The site on this cyanobacterial Fe2+ transport system protein A posed a mixed chemical problem: exposed leucines and methionines lay among arginines and glutamates. A binder had to cover greasy surface without stranding charges away from water.

Target: MTEPSTGRGAALSGPRVESKDRLFMPLSQVPAGARVSIASLPSHPALQRRLQSMGVRPGVEVEVLRRGKPGGLLHLASGLLEFMLRPEHAAEMDVHLIGPH

Starting antibody Fv: VH: QVQLVESGGGVVRPGRSLRLSCAASGFTFSDYVMNWVRQAPGKGLEWVAYISASSLRIYYRDSVKGRFTISRDDSKNTLYLQMNSLRTEDTAVYYCARIPNRGDGIFRQPGGMDVWGLGTTVTVSS VL: DIVMTQSPLSLSVTPGEPASISCRSSQSVLQNNVFDLLDWYLQKPGHSPQLLIYLASKRASGVPDRFSGSGSGTEYTLKISRVEAEDVGVYYCMQRKKVPLTFGQGTKLEIK

A model of the two together, with the target as the first chain:
């Protein structure tokens, strides 16, 4: 009545814990509808000043409202303020994913 | 030169509908958040509805939600308010007002409702 | 909802004298530790509202420098250093941090 050789290894697929405490990703890769916390600004000084003048700096929450057509602008919001960024600039901004709104 | 002009107000019985328009000129309409604000006779200002420059974010005060619809046609530089199932408490002067939305990375701070229309009167009475 | 409470609701001022109007919000209207999303409007008799002050302290285009705004977080003040006859009307504060956007009750300013 005993099944012989039942010791086969099934693939043990469970959720994998990331090795980092947080997930960092470029803002340019964040899907529409997601909320993020800014971790870093682009290195270009003039662009940094533009973002800071709008209140966009490390620790601030931003929502991705819409991604443009391929190569197009990202449409973003901080509170009720909406703004757009070129993908190349958003690619220089590391963010923490918070979740969908 | 910068101007907002409302139209479409009138006198109607409760339960009827009206459509307000707000014609914009002298500025790039698609760069602005637009609002409807109303004022009942002898009363203060009351915000009604908000539509973002992109039209992706639309908000209403609770008392009009489900009855009123804000929309915009950027090709015609026109803001609309469709008002269905009107009630006597909707009686007011209706203003449209713009908020600068300069969020394409320009170096300017968020503005207030810097231009208002002249208003259009809506009267809902039996 | 963020409730905006103005004080006083009515103000009678001798021409040339100062006036002060306060506005208190039930929640902070400071966005991103940078912007006080609090504006002041004047509605002159028979006219549409007009923007006086935005972001708590910045004068709108064409507004005389006798108007100034101050405050942060939940308490804000509009001051008129020398009231003139043309300043008669109803003053409103408004917050635009959260929907619904909300106005104070208004402060009617009259000349003695």
């Amino acid at each position: 009545m005993t099944e012989p050789s039942t010791g086969r290894g099934a693939a043990l697929s469970g959720p994998r814990v990331e090795s980092k405490d947080r997930l960092f990703m470029p803002l340019s890769q964040v899907p529409a509808g997601a909320r993020v916390s800014i971790a870093s600004l682009p290195s270009h000084p003039a662009l940094q000043r533009r973002l800071q003048s709008m209140g966009v700096r490390p620790g601030v929450e931003v929502e991705v409202l819409r991604r443009g057509k391929p190569g197009g602008l990202l449409h973003l919001a901080s509170g009720l303020l909406e703004f757009m960024l070129r993908p190349e600039h958003a690619a220089e901004m590391d963010v923490h994913l918070i979740g969908p709104h | 030169q910068v101007q907002l002009v409302e139209s479409g107000g009138g006198v109607v019985r409760p339960g009827r509908s009206l459509r307000l328009s707000c014609a914009a000129s002298g500025f790039t309409f698609s760069d602005y958040v637009m609002n409807w604000v109303r004022q009942a006779p002898g009363k203060g200002l009351e915000w009604v509805a908000y539509i973002s420059a992109s039209s992706l974010r639309i908000y209403y005060r609770d008392s009009v939600k489900g009855r009123f619809t804000i929309s915009r046609d950027d090709s015609k530089n026109t803001l609309y308010l469709q008002m269905n199932s009107l009630r006597t408490e909707d009686t007011a002067v209706y203003y449209c007002a713009r908020i600068p939305n300069r969020g394409d990375g320009i170096f300017r701070q968020p503005g207030g409702m810097d231009v208002w229309g002249l208003g259009t009167t809506v009267t809902v009475s039996s | 909802d963020i409730v905006m409470t103005q004080s006083p609701l009515s103000l009678s001022v001798t021409p040339g004298e100062p006036a002060s109007i306060s506005c208190r919000s039930s929640q902070s209207v400071l966005q991103n530790n940078v912007f006080d999303l609090l504006d002041w409007y004047l509605q002159k008799p028979g006219h549409s509202p007009q923007l006086l002050i935005y972001l708590a302290s910045k004068r709108a285009s064409g507004v005389p420098d006798r108007f100034s705004g101050s405050g942060s977080g939940t308490e804000y003040t509009l001051k008129i250093s020398r009231v003139e006859a043309e300043d008669v009307g109803v003053y409103y504060c408004m917050q635009r941090k959260k929907v619904p956007l909300t106005f104070g009750q208004g402060t009617k300013l009259e000349i003695k």

All structures were predicted, and each effect came from comparing modelled interfaces, not from measurement. Numbering ran sequentially along each chain. Each round edited the best design so far, the incumbent, and edits were discarded unless noted. Heavy and light denote the antibody's chains.

## Round 1

Heavy arginine 57 to lysine came with light lysine 97 to alanine. The arginine had touched target Leu65, bonded to Gly79's backbone and paired with Glu82; the lysine had grazed target Leu80. Computed binding went down. No reliable structure emerged, but lysine perhaps could not reproduce arginine's branched hydrogen bonding.

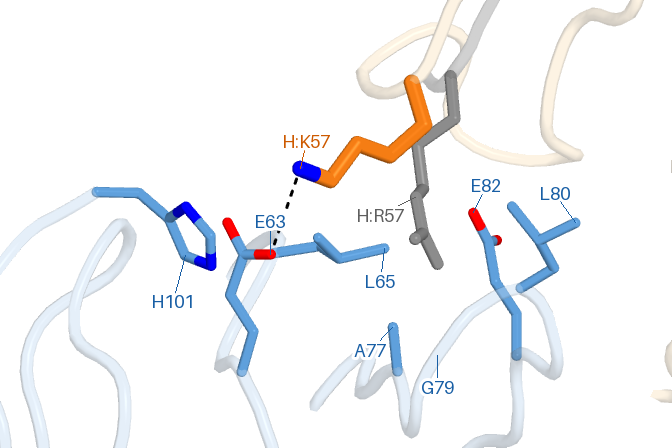
Heavy arginine 57 (gray) to lysine (orange), near target Leu65, Gly79 and Glu82 (blue). These views use one predicted model apiece and draw its polar contacts as dashes; a bond that most other predictions lack is treated as absent in the text.

## Round 2

Heavy arginine 57 to phenylalanine accompanied light asparagine 32 to aspartate. The asparagine had hydrogen-bonded to target Gly55, Arg57 and Ser78. The variant was predicted to bind far worse. It could not be placed confidently, possibly because two polar anchors changed together.

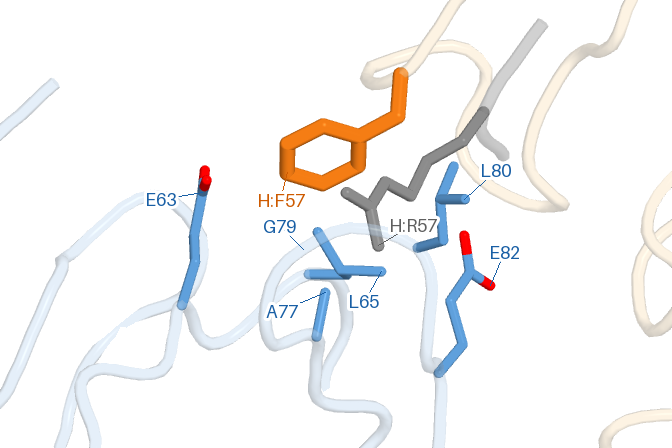
Heavy arginine 57 to phenylalanine, near target Leu65 and Glu82.

## Round 3

The edits were heavy asparagine 101 to tyrosine and isoleucine 106 to phenylalanine, with light glutamine 31 to leucine and leucine 37 to methionine. None of the originals had more than brushed the target. Computed binding went up, and all four entered the incumbent. Heavy Tyr101 rested against target Glu82, which may have helped, although three hydrogen bonds disappeared elsewhere.

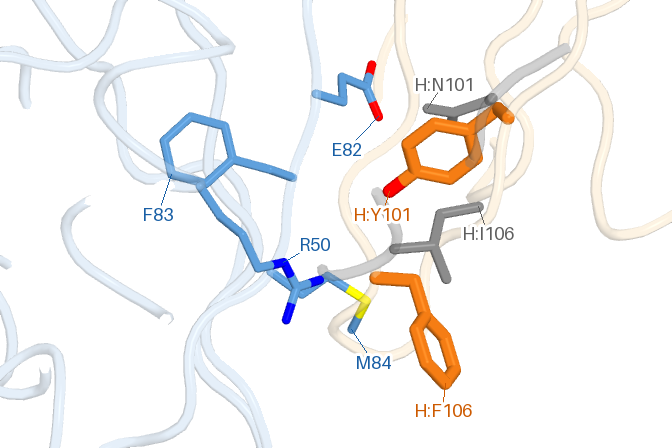
Heavy isoleucine 106 to phenylalanine and asparagine 101 to tyrosine, near target Arg50 and Glu82.

## Round 4

Heavy leucine 56 to serine and tyrosine 101 to proline joined light leucine 31 to tyrosine and asparagine 32 to glycine. Heavy Leu56 had lain against target Leu65, Arg66 and His75. Computed binding fell sharply, leaving no dependable structure. Lost packing and a lost bond to target Ser78 were plausible causes.

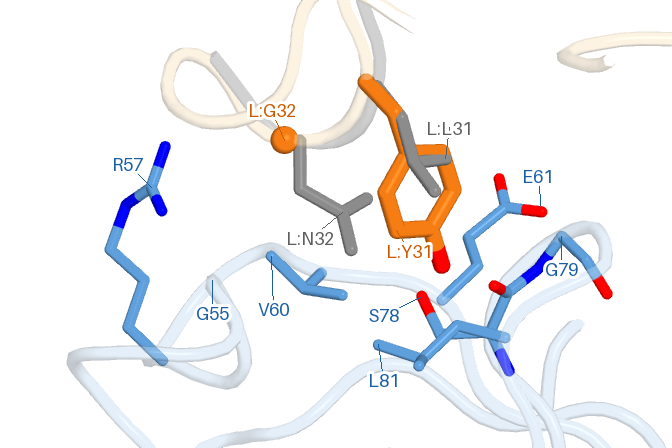
Light asparagine 32 to glycine and leucine 31 to tyrosine, overlaid on the earlier pose near target Ser78.

## Round 5

This round paired heavy glycine 103 to tryptophan with light asparagine 32 to glutamate. Only the asparagine had held steady contacts. Predicted binding was much worse, and the placement uncertain. A longer, charged side chain may have fitted poorly beside target Val60.

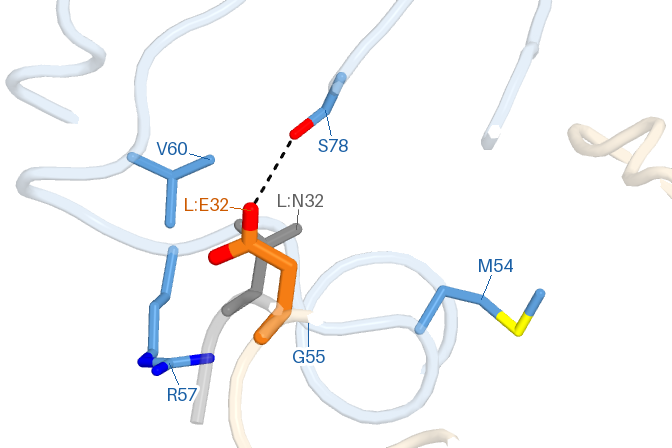
Light asparagine 32 to glutamate, near target Val60 and Ser78.

## Round 6

Heavy tyrosine 50 to leucine and phenylalanine 107 to valine came with light lysine 97 to isoleucine and lysine 98 to histidine. The phenylalanine had covered a patch including target Leu47, Leu51, Met54 and Phe83; the others had skimmed Leu80. Computed binding dropped steeply. No trustworthy pose remained, but valine was probably too small for that patch.

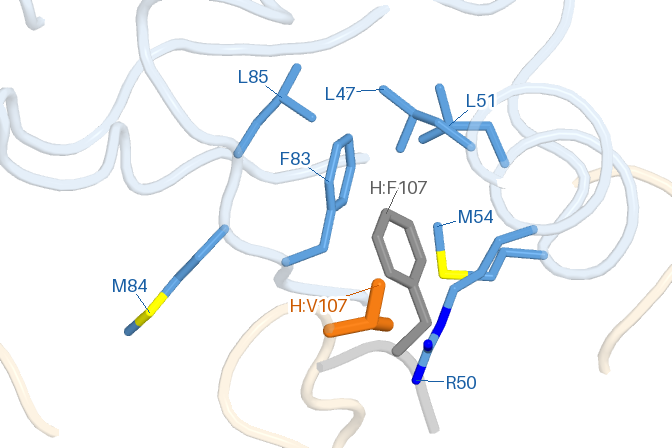
Heavy phenylalanine 107 to valine, near target Leu51, Met54 and Phe83.

## Round 7

Heavy tyrosine 59 to aspartate and tyrosine 101 to histidine replaced rings touching target Leu80 and Glu82, respectively. The pair was predicted to bind worse. Histidine kept its contact while aspartate made none, suggesting that uncovering the leucine was costly.

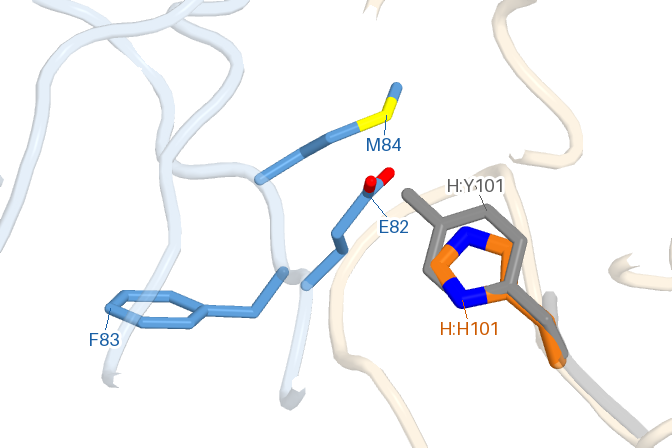
Heavy tyrosine 101 to histidine, near target Glu82.

## Round 8

Heavy phenylalanine 106 to leucine and phenylalanine 107 to glutamate accompanied light phenylalanine 35 to tyrosine and arginine 96 to serine. Heavy Phe107 and light Phe35 had both pressed on target Met54. Computed binding declined. The antibody shifted and both contacts faded, perhaps because glutamate's charge suited the greasy patch poorly.

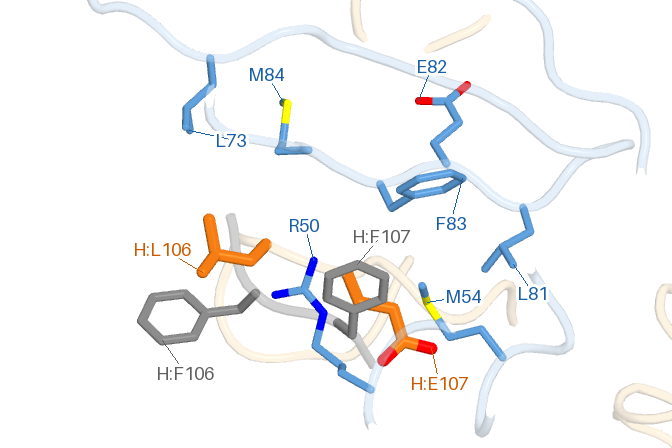
Heavy phenylalanine 107 to glutamate and phenylalanine 106 to leucine, near target Met54 and Phe83.

## Round 9

Heavy serine 54 to lysine, arginine 57 to leucine and aspartate 104 to leucine joined light asparagine 32 to tyrosine. Only the arginine and asparagine had been firmly engaged, bonding to target Glu82 and Ser78 among others. Computed binding went far down. The structure was unreliable, plausibly from losing both anchors.

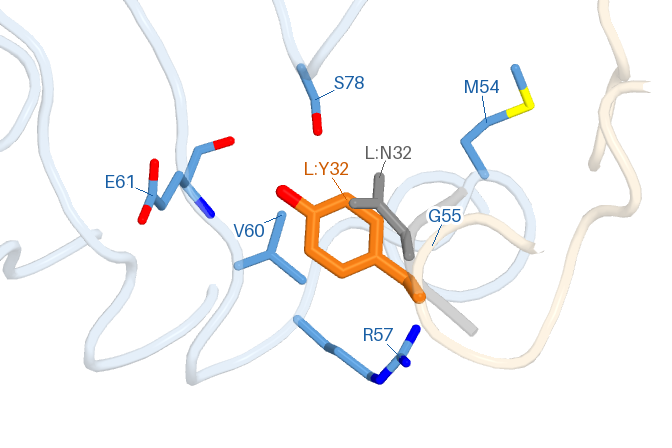
Light asparagine 32 to tyrosine, overlaid on the earlier pose near target Val60 and Ser78.

## Round 10

The edits were heavy tyrosine 50 to tryptophan and arginine 57 to glycine. The tyrosine had grazed target Leu80, while the arginine had paired with Glu82. The design was predicted to bind worse. Tryptophan settled against target Leu80, apparently too little to repay the arginine's lost bonds.

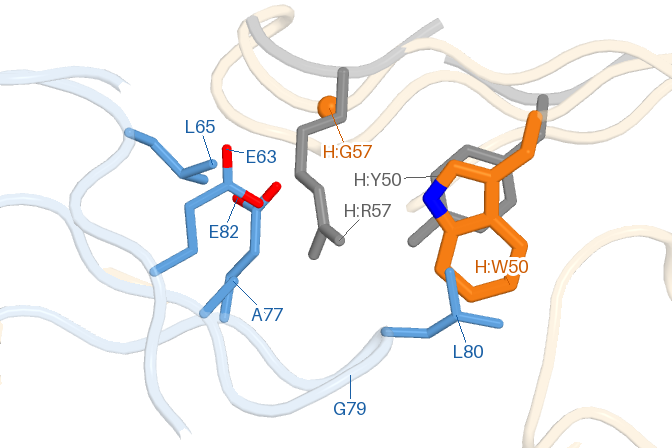
Heavy arginine 57 to glycine and tyrosine 50 to tryptophan, near target Leu80 and Glu82.

## Round 11

Heavy glutamine 109 to isoleucine came with light aspartate 36 to asparagine. The glutamine had brushed target Met54; the aspartate had no stable contact. Computed binding rose, and both edits were kept. Heavy Ile109 met target Leu81, and heavy Arg108 gained a salt bridge to target Glu82. Matching grease with grease and charge with countercharge likely helped.

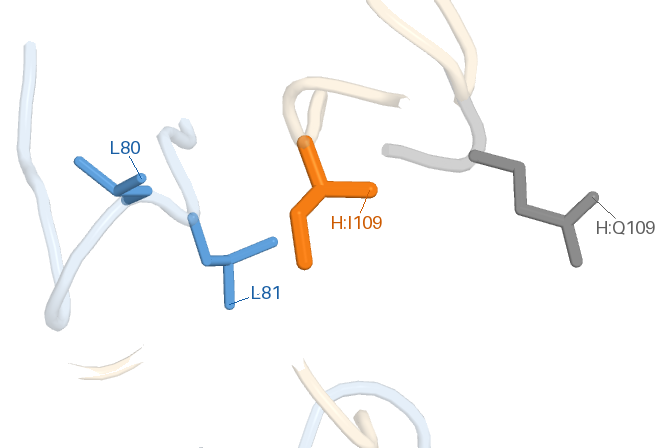
Heavy glutamine 109 to isoleucine, near target Leu80 and Leu81.

## Round 12

Heavy phenylalanine 107 to tyrosine accompanied light arginine 96 to serine. The ring had touched target Met54, Leu81 and Phe83; the arginine had skimmed Leu80. Predicted to bind better, this became the incumbent. Tyrosine retained the first two contacts, and heavy Phe106 gained target Met54. The rings may have shared the patch better, though neither edit was tested alone.

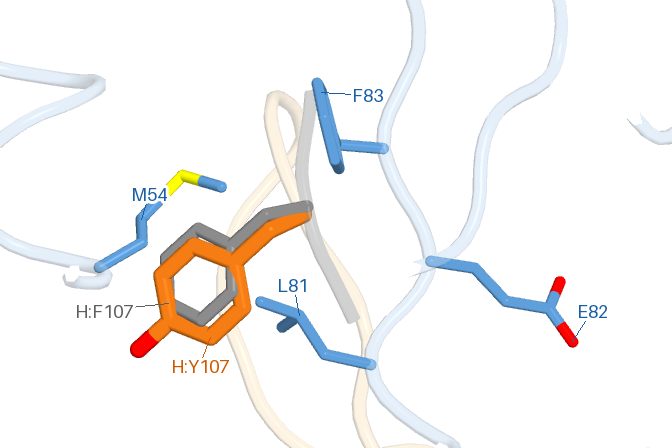
Heavy phenylalanine 107 to tyrosine, near target Met54 and Leu81.

## Round 13

The heavy chain took tyrosine 50 to leucine, serine 52 to arginine, arginine 57 to valine and phenylalanine 106 to methionine. Their contacts had included target Leu80, Glu82 (faintly), Gly79 and Leu51, respectively. Computed binding held about level, so the incumbent stayed. Heavy Arg52 bonded to target Gly79 and Glu82, seemingly standing in for the removed arginine, while methionine kept part of the ring's packing.

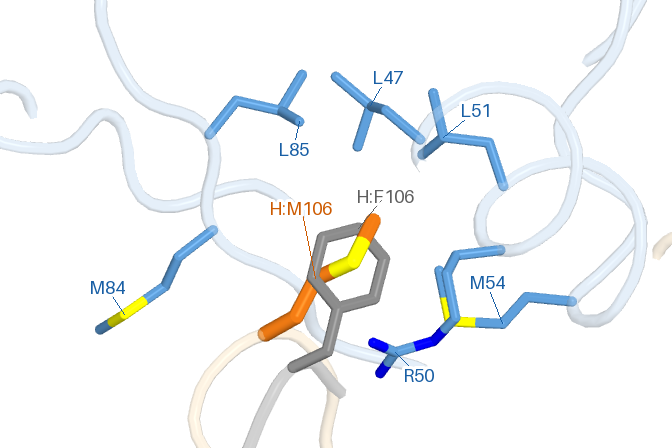
Heavy phenylalanine 106 to methionine, near target Leu47, Arg50 and Leu51.

## Round 14

Heavy tyrosine 59 to arginine and proline 110 to glutamate altered two neighbours of target Leu80, with proline the more firmly engaged. Computed binding plunged despite a new salt bridge from heavy Arg59 to target Glu63. Trading nonpolar cover for charge beside the leucine probably outweighed it.

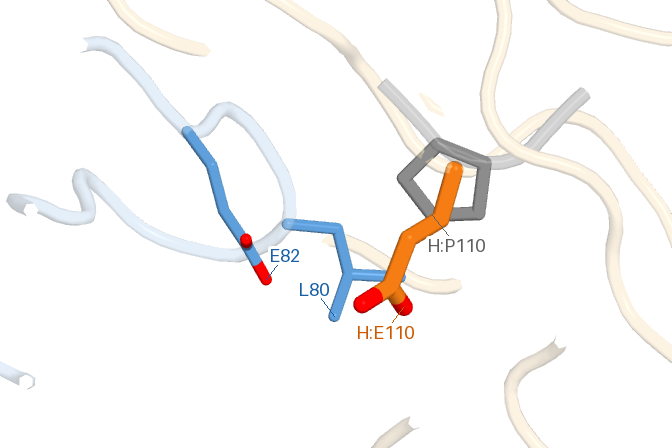
Heavy proline 110 to glutamate, near target Leu80 and Glu82.

## Round 15

Heavy isoleucine 109 to glycine joined light asparagine 33 to glycine. The former had covered target Leu81; the latter had grazed target Arg57. The result was predicted to bind much worse. That cover faded and heavy Arg108 lost its salt bridge, perhaps because glycine loosened the loop.

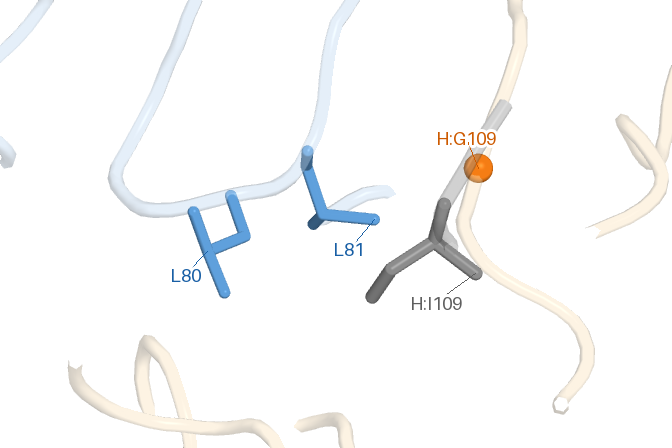
Heavy isoleucine 109 to glycine, near target Leu80 and Leu81.

## Round 16

The heavy edits were tyrosine 101 to proline, tyrosine 107 to phenylalanine, arginine 108 to glycine and isoleucine 109 to glutamate. The arginine had gripped target Glu82, and the isoleucine Leu81. Computed binding fell heavily. Heavy Phe107 spread across the greasy patch as Phe106 moved aside, but losing those two grips likely mattered more.

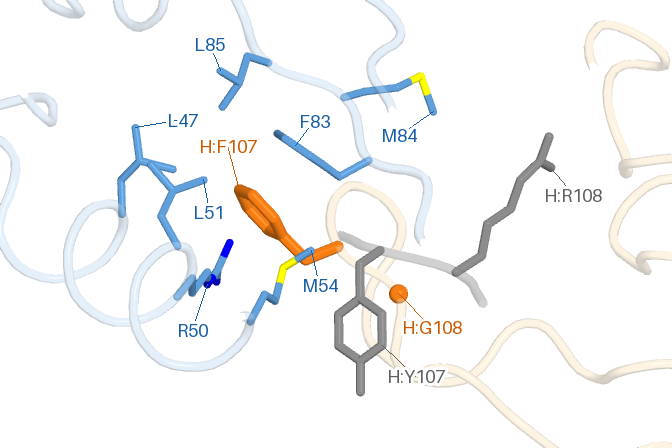
Heavy tyrosine 107 to phenylalanine and arginine 108 to glycine, near target Met54 and Phe83.

## Round 17

Heavy leucine 56 to tyrosine came with light asparagine 32 to tryptophan. The leucine had touched target Arg66; the asparagine had bonded to target Met54, Arg57 and Ser78. Predicted binding was far worse. Tyrosine kept its contact, and tryptophan packed widely with partly different hydrogen bonds, so the contacts did not explain the loss.

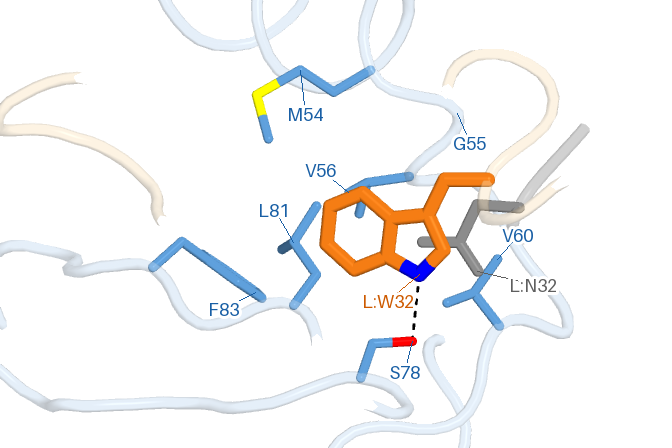
Light asparagine 32 to tryptophan, near target Gly55, Val60 and Ser78.

## What the predictions favored

The best design came from round 12 and was predicted to bind far better than the start. It carried heavy Tyr101, Phe106, Tyr107 and Ile109, with light Leu31, Asn36, Met37 and Ser96.

Final design: VH: QVQLVESGGGVVRPGRSLRLSCAASGFTFSDYVMNWVRQAPGKGLEWVAYISASSLRIYYRDSVKGRFTISRDDSKNTLYLQMNSLRTEDTAVYYCARIPYRGDGFYRIPGGMDVWGLGTTVTVSS VL: DIVMTQSPLSLSVTPGEPASISCRSSQSVLLNNVFNMLDWYLQKPGHSPQLLIYLASKRASGVPDRFSGSGSGTEYTLKISRVEAEDVGVYYCMQSKKVPLTFGQGTKLEIK

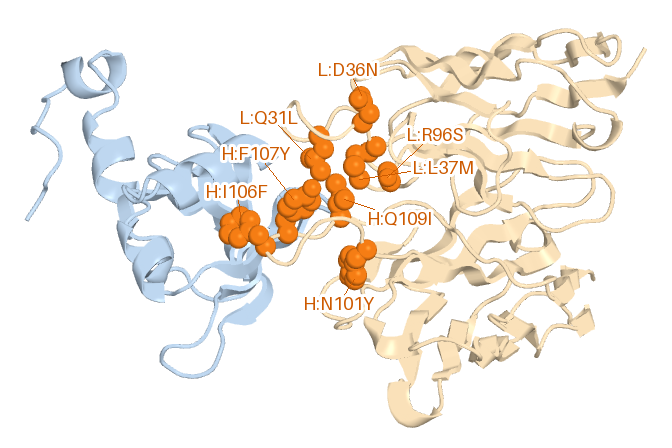
The final complex, with the target pale blue, the antibody pale orange and changed side chains as orange spheres.

The predictions favored a nonpolar core: aromatic rings at heavy 106 and 107 around target Met54, with heavy Ile109 and Pro110 on target Leu81 and Leu80, flanked by heavy Tyr50 and light Phe35.

Around it, they favored specific polar partners: heavy Arg108 for target Glu82, heavy Asp104 for target Arg50, and an arginine at heavy 57, or possibly 52, for target Gly79's backbone. At light 32 they preferred small, neutral asparagine; every variant replacing it fared far worse, though always alongside other edits.

The choices to avoid, by inference from these grouped edits, were acids facing the greasy surface, glycine in place of contacting side chains, and removing an anchoring arginine without a substitute.